Editing a nanobody against an aldolase/citrate lyase family protein

The target was an aldolase/citrate lyase family protein from Trebonia sp.

Target sequence: MDSEYRPRRTCMSVPASSERFLAKARELAADEVMLDLEDSVAPAAKDTARDLAVGALKAGGWDGRLVAVRINGASTPWAYKDVIAVVEGAPGAVDSLVLPKVTSPSAVSWLDLLLGQAEQVAGLPPGA

Starting nanobody, numbered sequentially along the chain: QVKLEESGGGSVQAGGSLRLSCAASGHLRPIYKMGWFRQVPGKEREGVARINTVDGSTWYADSVRDRFTISQDNAKNTVYLQMNSLKLEDTAIYYCTLWFLTVSLGPGPNEVWGQGTQVTVSS

The two are predicted to dock like this:
Amino acid sequence: MDSEYRPRRTCMSVPASSERFLAKARELAADEVMLDLEDSVAPAAKDTARDLAVGALKAGGWDGRLVAVRINGASTPWAYKDVIAVVEGAPGAVDSLVLPKVTSPSAVSWLDLLLGQAEQVAGLPPGA
Amino acid sequence: QVKLEESGGGSVQAGGSLRLSCAASGHLRPIYKMGWFRQVPGKEREGVARINTVDGSTWYADSVRDRFTISQDNAKNTVYLQMNSLKLEDTAIYYCTLWFLTVSLGPGPNEVWGQGTQVTVSS
Repeated sequence: MDSEYRPRRTCMSVPASSERFLAKARELAADEVMLDLEDSVAPAAKDTARDLAVGALKAGGWDGRLVAVRINGASTPWAYKDVIAVVEGAPGAVDSLVLPKVTSPSAVSWLDLLLGQAEQVAGLPPGA
Repeated sequence: QVKLEESGGGSVQAGGSLRLSCAASGHLRPIYKMGWFRQVPGKEREGVARINTVDGSTWYADSVRDRFTISQDNAKNTVYLQMNSLKLEDTAIYYCTLWFLTVSLGPGPNEVWGQGTQVTVSS
């Protein structure tokens, strides 16, 4: 069996609303850290968590770990702001965006289109 | 389909130097990061070096930090790994990797890997 040659990835989730957990996330022994804006963050804290996540991405210190951001669901009023803030506020810093609670392919298509637009605004070159 | 062209591997005596290159093509989205992992057969892959292609910031594994230097030529979508003061323990298959920003529904692969190039350090 050749499973030992496949990428092995563990992912630890932290709520982005907590500066303490964001600081501790840099010490985690996981291959990937997910900064969560969604289920672990109360509605009243969503805007603050977004700003804190962008700040944590800009500050670095992830020591080769991959960093994901779980954004709010596509049906919520926070989702588009989450995408724009992360991509434009910390361009190149995040490795993946996780879209929760997908109920149709149109949500994925919407996010992919918005992401491309935000990348253009952030000055990121298109593909080669 | 994304293509990674790796070069520069080979054999060298301990204390010597090698320079790896990796050029990316065929991608439809911005490349956010490029870098290398390495693997000794029978062991898990480990990250070696990474560069943020947007702002130029770098990361190095502790075992290589003062000996290896990663750099980029954005006009060519190419990164280089200058490996100096090579040690026997640097012997491994070195894999070029690149990252796009991906949309995912949960944990999963979000990087592209090259075929790998052998680096062998002898005493």

All structures and outcomes here are computed predictions, and none has been checked by experiment.

The first variant combined V54G in CDR2 with G108S in CDR3, and its predicted binding was about the same as that of the starting design, the initial reference. Binder Val54 had rested against target Gly92 and Leu124, contacts that glycine gave up, while binder Ser108 only grazed target Glu32 and Ser96. The valine's packing may have mattered little, or the edits may have offset each other. Neither was kept.

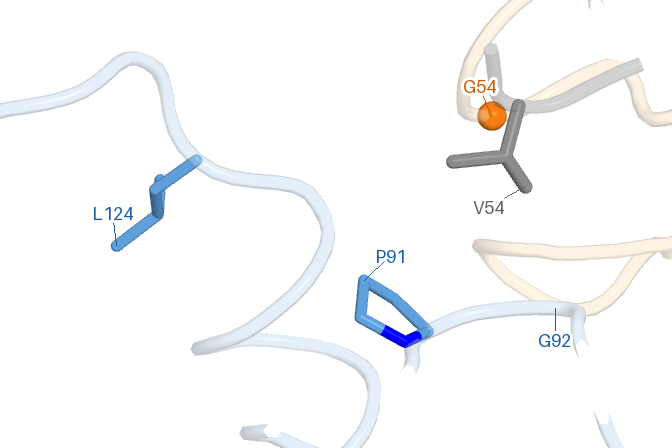
The V54G edit, with the old residue in gray, the new one in orange, and target Pro91, Gly92 and Leu124 in blue. Throughout, dashed lines are the polar contacts of just the one model drawn; a bond that most other predictions lack is treated as absent in the text.

The predicted effect of G108T on binding, judged against the reference, was an improvement. The position merely traded a faint contact with target Arg9 for one with Glu32. Nearby, however, binder Val103 gained packing against target Leu99, and binder Pro109 against target Leu66. Threonine restricts the backbone more than glycine does, so it may have settled CDR3 against these hydrophobic residues. This variant became the reference.

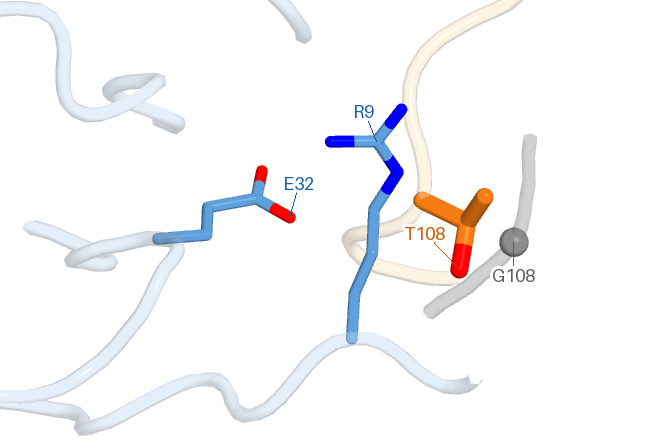
The G108T edit, with target Arg9 and Glu32.

I31T, in CDR1, probably made no difference to binding, according to the prediction. Binder Ile31 had no lasting contact, whereas threonine formed a hydrogen bond to Glu119 on a target helix and lay against target Ala122. Among other shifts, binder His27 lost its hold on the target's C-terminus, and binder Arg29 lost its salt bridge to target Asp112. Gains and losses may have cancelled, and the reference stayed as it was.

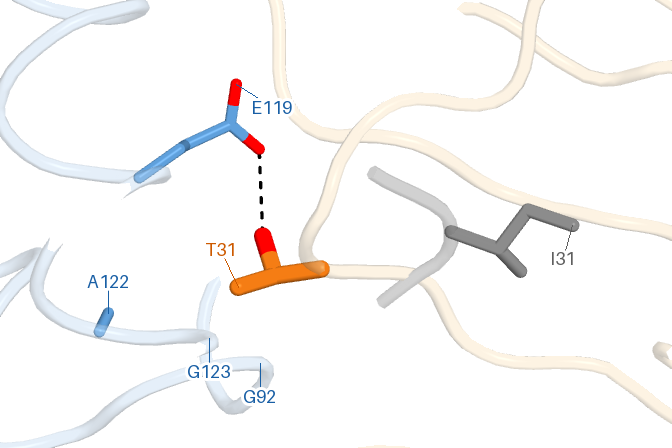
The I31T edit, with the old binder overlaid on the new pose beside target Gly92, Glu119 and Ala122.

Modelling of P30R with P107L placed the variant below the reference. Binder Pro30 had nestled against target Glu119, Leu124 and Pro125; arginine touched Glu119 and Gln120 but left the two nonpolar partners. In CDR3, Leu107 retained proline's contact with target Cys11 and added Glu32. Lost hydrophobic packing or the loosening of two loops could have been responsible, but the edits were not separated. Both were dropped.

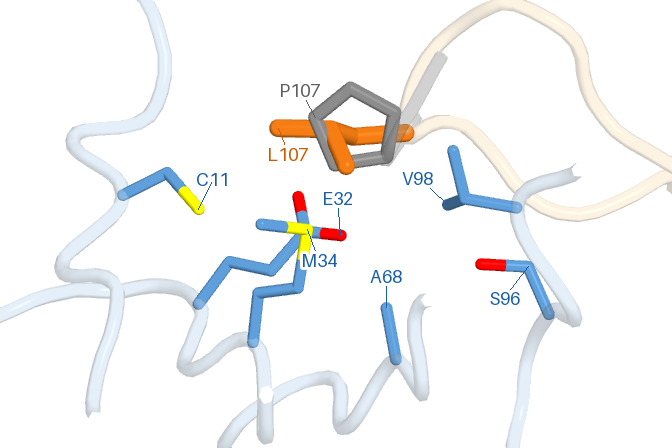
The P107L edit among target Cys11, Glu32, Met34, Ala68, Ser96 and Val98.

For W59R with S104T, the model indicated improved binding to the target. Binder Trp59 had lain against target Asp63 and Gly64. Arginine stayed on that loop and formed a salt bridge with target Asp31, as did binder Arg50. This charge pairing plausibly outweighed repulsion from nearby target Arg65. In CDR3, Thr104 preserved the backbone hydrogen bonds to target Leu97 and Leu99 and added a hydrogen bond to Ser96. Neither edit could take sole credit, and both entered the reference.

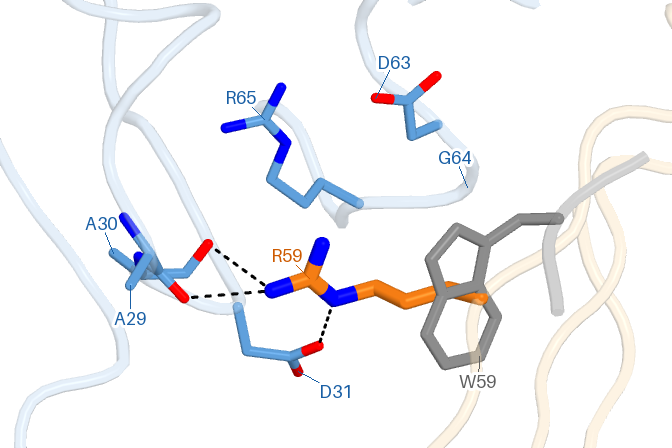
The W59R edit, with target Asp31, Asp63, Gly64 and Arg65.

The computed change in binding for G106E was essentially none. Like the glycine before it, binder Glu106 only brushed target Ser96 and Val98, and its charge found no partner. The pose shifted and CDR1 exchanged some contacts for others, apparently without net benefit. The edit was not retained.

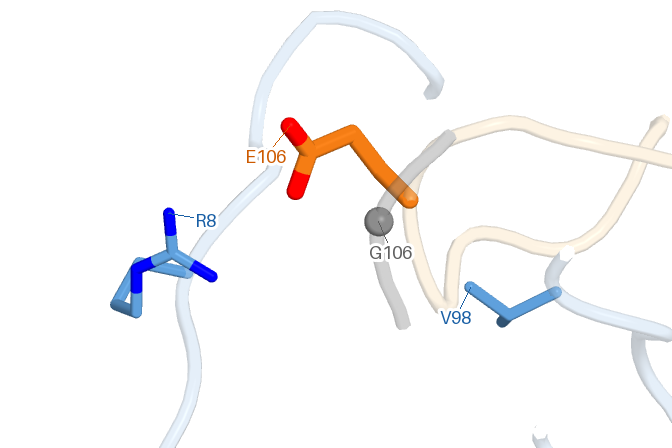
The G106E edit, with target Arg8 and Val98.

The predicted effect of I31T with E111L, relative to the reference, was a large improvement. Binder Thr31 now sat against target Gly92, and binder Lys33 gained hydrogen bonds to the backbone of target Gly92 and Val94. Binder Glu111 had paired with target Arg9 in the starting design but had no stable contact by this stage, and leucine made none either.

Since I31T alone had been neutral earlier, the gain may have come from E111L, or from threonine behaving differently alongside the other edits. Removing an unpaired negative charge might suit a site with several acidic residues, but the contacts did not settle the matter. Both edits were carried forward.

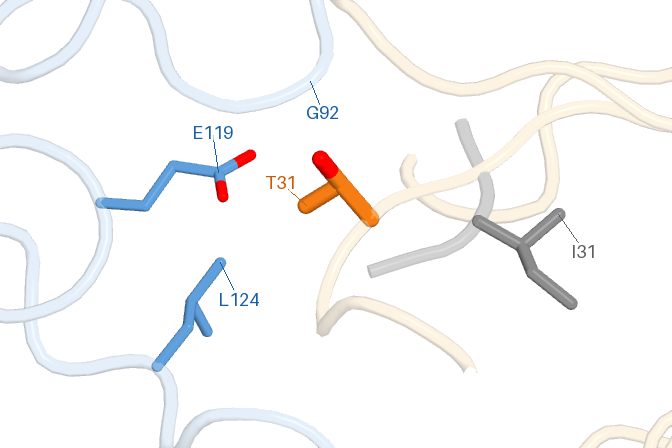
The I31T edit, with the old binder overlaid on the new pose beside target Gly92, Glu119 and Leu124.

R59W with T104S, which restored two starting residues, was expected to impair binding severely. Binder Trp59 lay against target Asp63 and Gly64 but could not replace the salt bridge to target Asp31, and binder Arg50 let go of that aspartate too. Binder Ser104 kept the backbone bonds to target Leu97 and Leu99, making position 59 the likelier cause. The reference was unchanged.

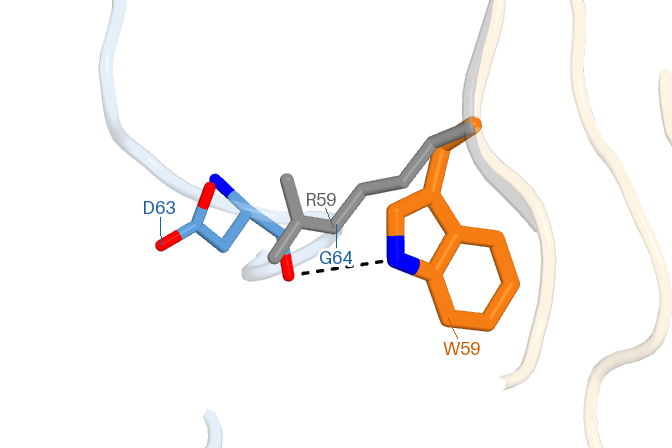
The R59W edit, with the old binder superposed on the new pose near target Asp63 and Gly64.

Modelling of R59D with T108H put this variant far below the reference. Binder Asp59 brought a negative charge close to target Asp63, and both salt bridges to target Asp31 disappeared. Binder His108 gained packing against target Arg9 and a hydrogen bond to Glu32. Any benefit from these seems to have been overwhelmed by the charge reversal beside an acidic patch. Neither edit was kept.

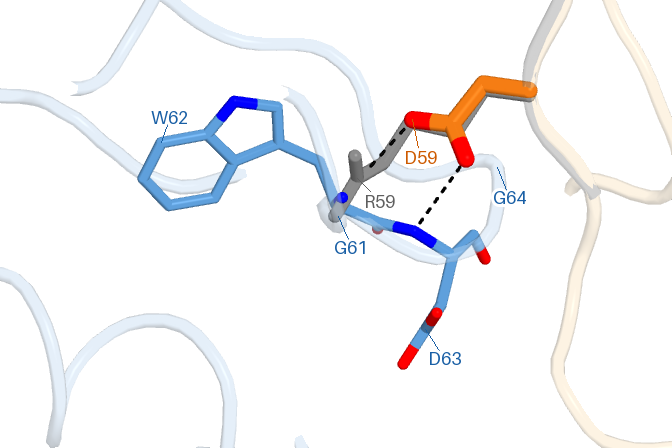
The R59D edit, with the old binder superposed on the new pose near target Gly61, Trp62, Asp63 and Gly64.

For T31I with L101P, the model returned greatly impaired binding. Binder Leu101 had fitted among target Val94, Asp95, Ser96, Leu97 and Leu115, where a strand meets a helix; proline made only glancing contacts. It may also have distorted the adjoining CDR3 backbone, which paired with that strand. Binder Ile31 touched target Pro125 and Ala128 in place of Gly92. The lost leucine packing looked the stronger explanation, though it was not isolated, and both edits were discarded.

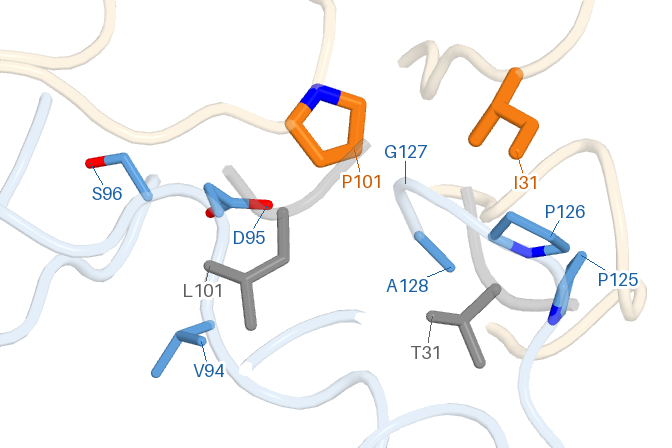
The L101P and T31I edits, with target Val94 to Ser96 and Pro125 to Ala128.

The predicted change in binding for P109Y was a large decrease. Binder Tyr109 kept proline's partners, target Leu66 and Asp95, and added Glu32 and Ser96. Yet the pose moved, separating binder Arg50 from target Asp31 and binder Thr31 from target Gly92. A bulkier residue can touch more of a target while spoiling the overall fit, as seems to have happened here. Proline stayed.

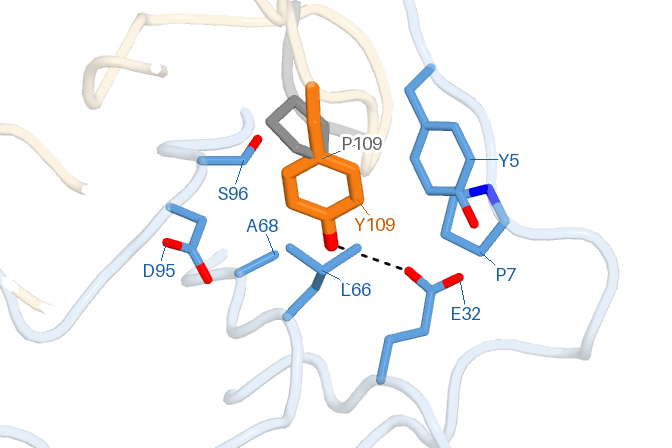
The P109Y edit among target Glu32, Leu66, Ala68, Asp95 and Ser96.

Compared with the reference, the modelled effect of L101R on binding was a large reduction. Binder Arg101 still touched target Leu115 and formed a salt bridge with Glu119, but it abandoned the packing along target Val94 to Leu97. The pose shifted, and binder Arg29 lost its own bridge to Glu119. This single edit suggested that the site needed a nonpolar side chain, for which a new ion pair was no substitute. Leucine was retained.

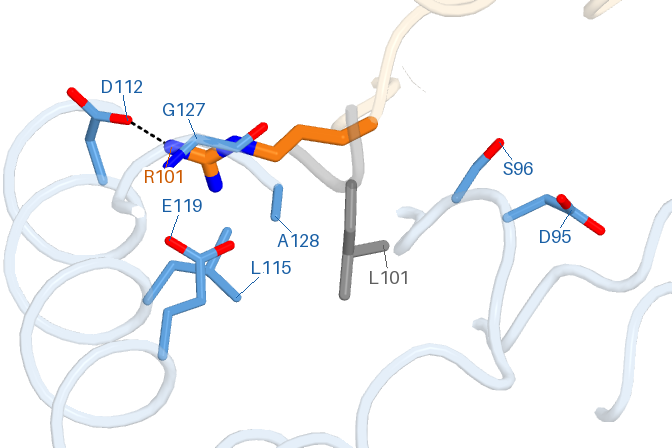
The L101R edit, with target Asp95, Ser96, Leu115, Glu119 and Gly127.

R50K with R59S probably weakened binding greatly, by the model's estimate. Both binder arginines had formed salt bridges with target Asp31. Lys50 kept the positive charge but paired with target Asp95 instead, while Ser59 offered only a hydrogen bond to the backbone of target Gly64. Leaving Asp31 without either partner was a plausible cause, although lysine was never tested alone. The reference kept both arginines.

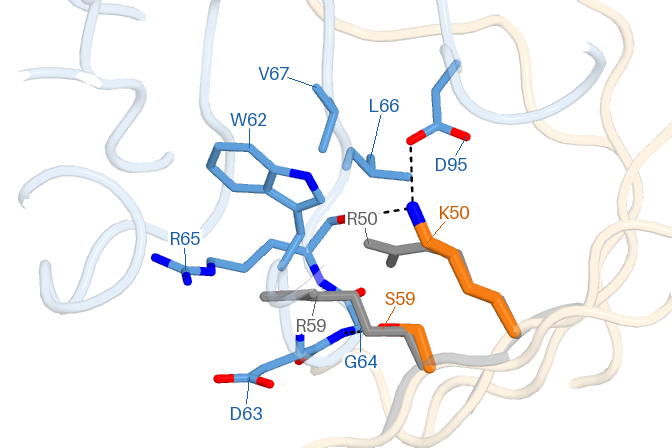
The R59S and R50K edits, with the old binder aligned on the new pose beside target Trp62 to Val67 and Asp95.

The calculation for R29H with P109N placed the variant far below the reference. Binder His29 lost the salt bridge and packing that arginine had made with target Glu119. Binder Asn109 left target Leu66 and Asp95 and merely skimmed Thr10, and the pose changed. Two separate anchors had gone at once, so their shares of the loss were unknown. Neither edit was adopted.

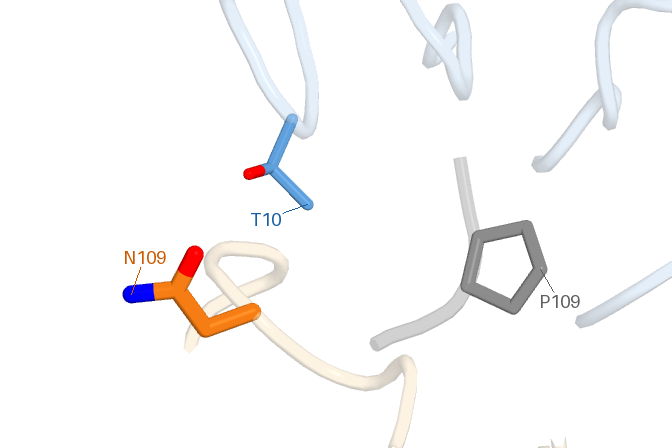
The P109N edit, with the old binder aligned on the new pose beside target Thr10.

Model output for R59G showed greatly impaired binding to the target. Glycine retained only a slight touch on target Asp63, losing the salt bridge to Asp31 and the packing against Gly64 and Arg65. Binder Arg50 again parted from target Asp31, as in every variant that replaced Arg59. This edit isolated the importance of Arg59 and suggested that it also helped hold its fellow arginine in place. The reference stood.

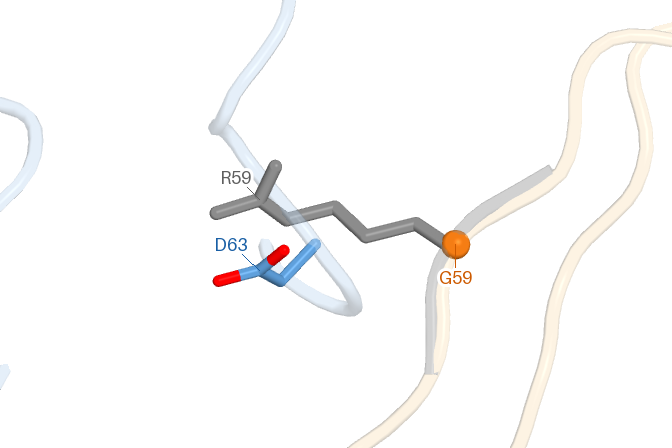
The R59G edit, with the old binder overlaid on the new pose near target Asp63.

The best design carried I31T, W59R, S104T, G108T and E111L. It was predicted to bind far better than the starting nanobody, and its interface was modelled with confidence.

Final sequence: QVKLEESGGGSVQAGGSLRLSCAASGHLRPTYKMGWFRQVPGKEREGVARINTVDGSTRYADSVRDRFTISQDNAKNTVYLQMNSLKLEDTAIYYCTLWFLTVTLGPTPNLVWGQGTQVTVSS

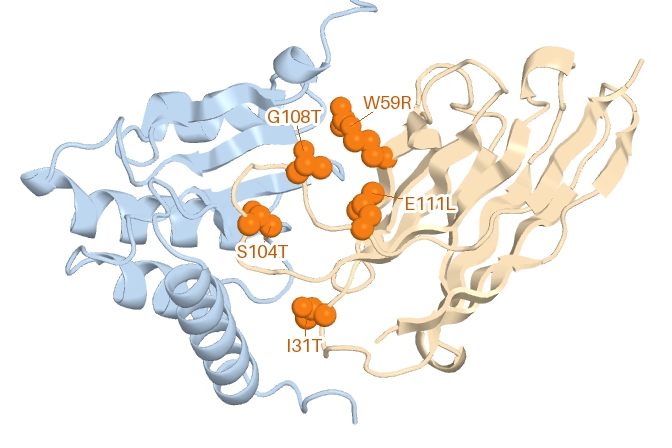
The whole final complex, with the target in pale blue, the binder in pale orange and the side chains that differ from the start as orange spheres.

The predictions favored a binder that laid CDR3 along the target's strand, with the backbone of binder Thr102 and Thr104 hydrogen-bonded to target Leu97 and Leu99. Around this pairing they favored nonpolar side chains, notably leucine at binder position 101 between strand and helix, and compact proline at 109 against target Leu66. Binder Val103 and Leu105 added hydrophobic contacts but were never varied. Threonine was preferred to glycine at binder position 108, while binder Thr31 and Leu111 were supported only as a pair.

Toward the target's acidic residues, the predictions favored long, positive side chains: most clearly binder Arg59, joined by Arg50 at target Asp31. Binder Lys33 at target Asp95 and binder Arg29 at target Glu119 fitted the same pattern, though neither was tested alone. The changes to avoid were a small, aromatic or acidic residue at binder position 59, arginine or probably proline at 101, and a bulky ring at 109. New local contacts brought no predicted gain when they came at the expense of these anchors.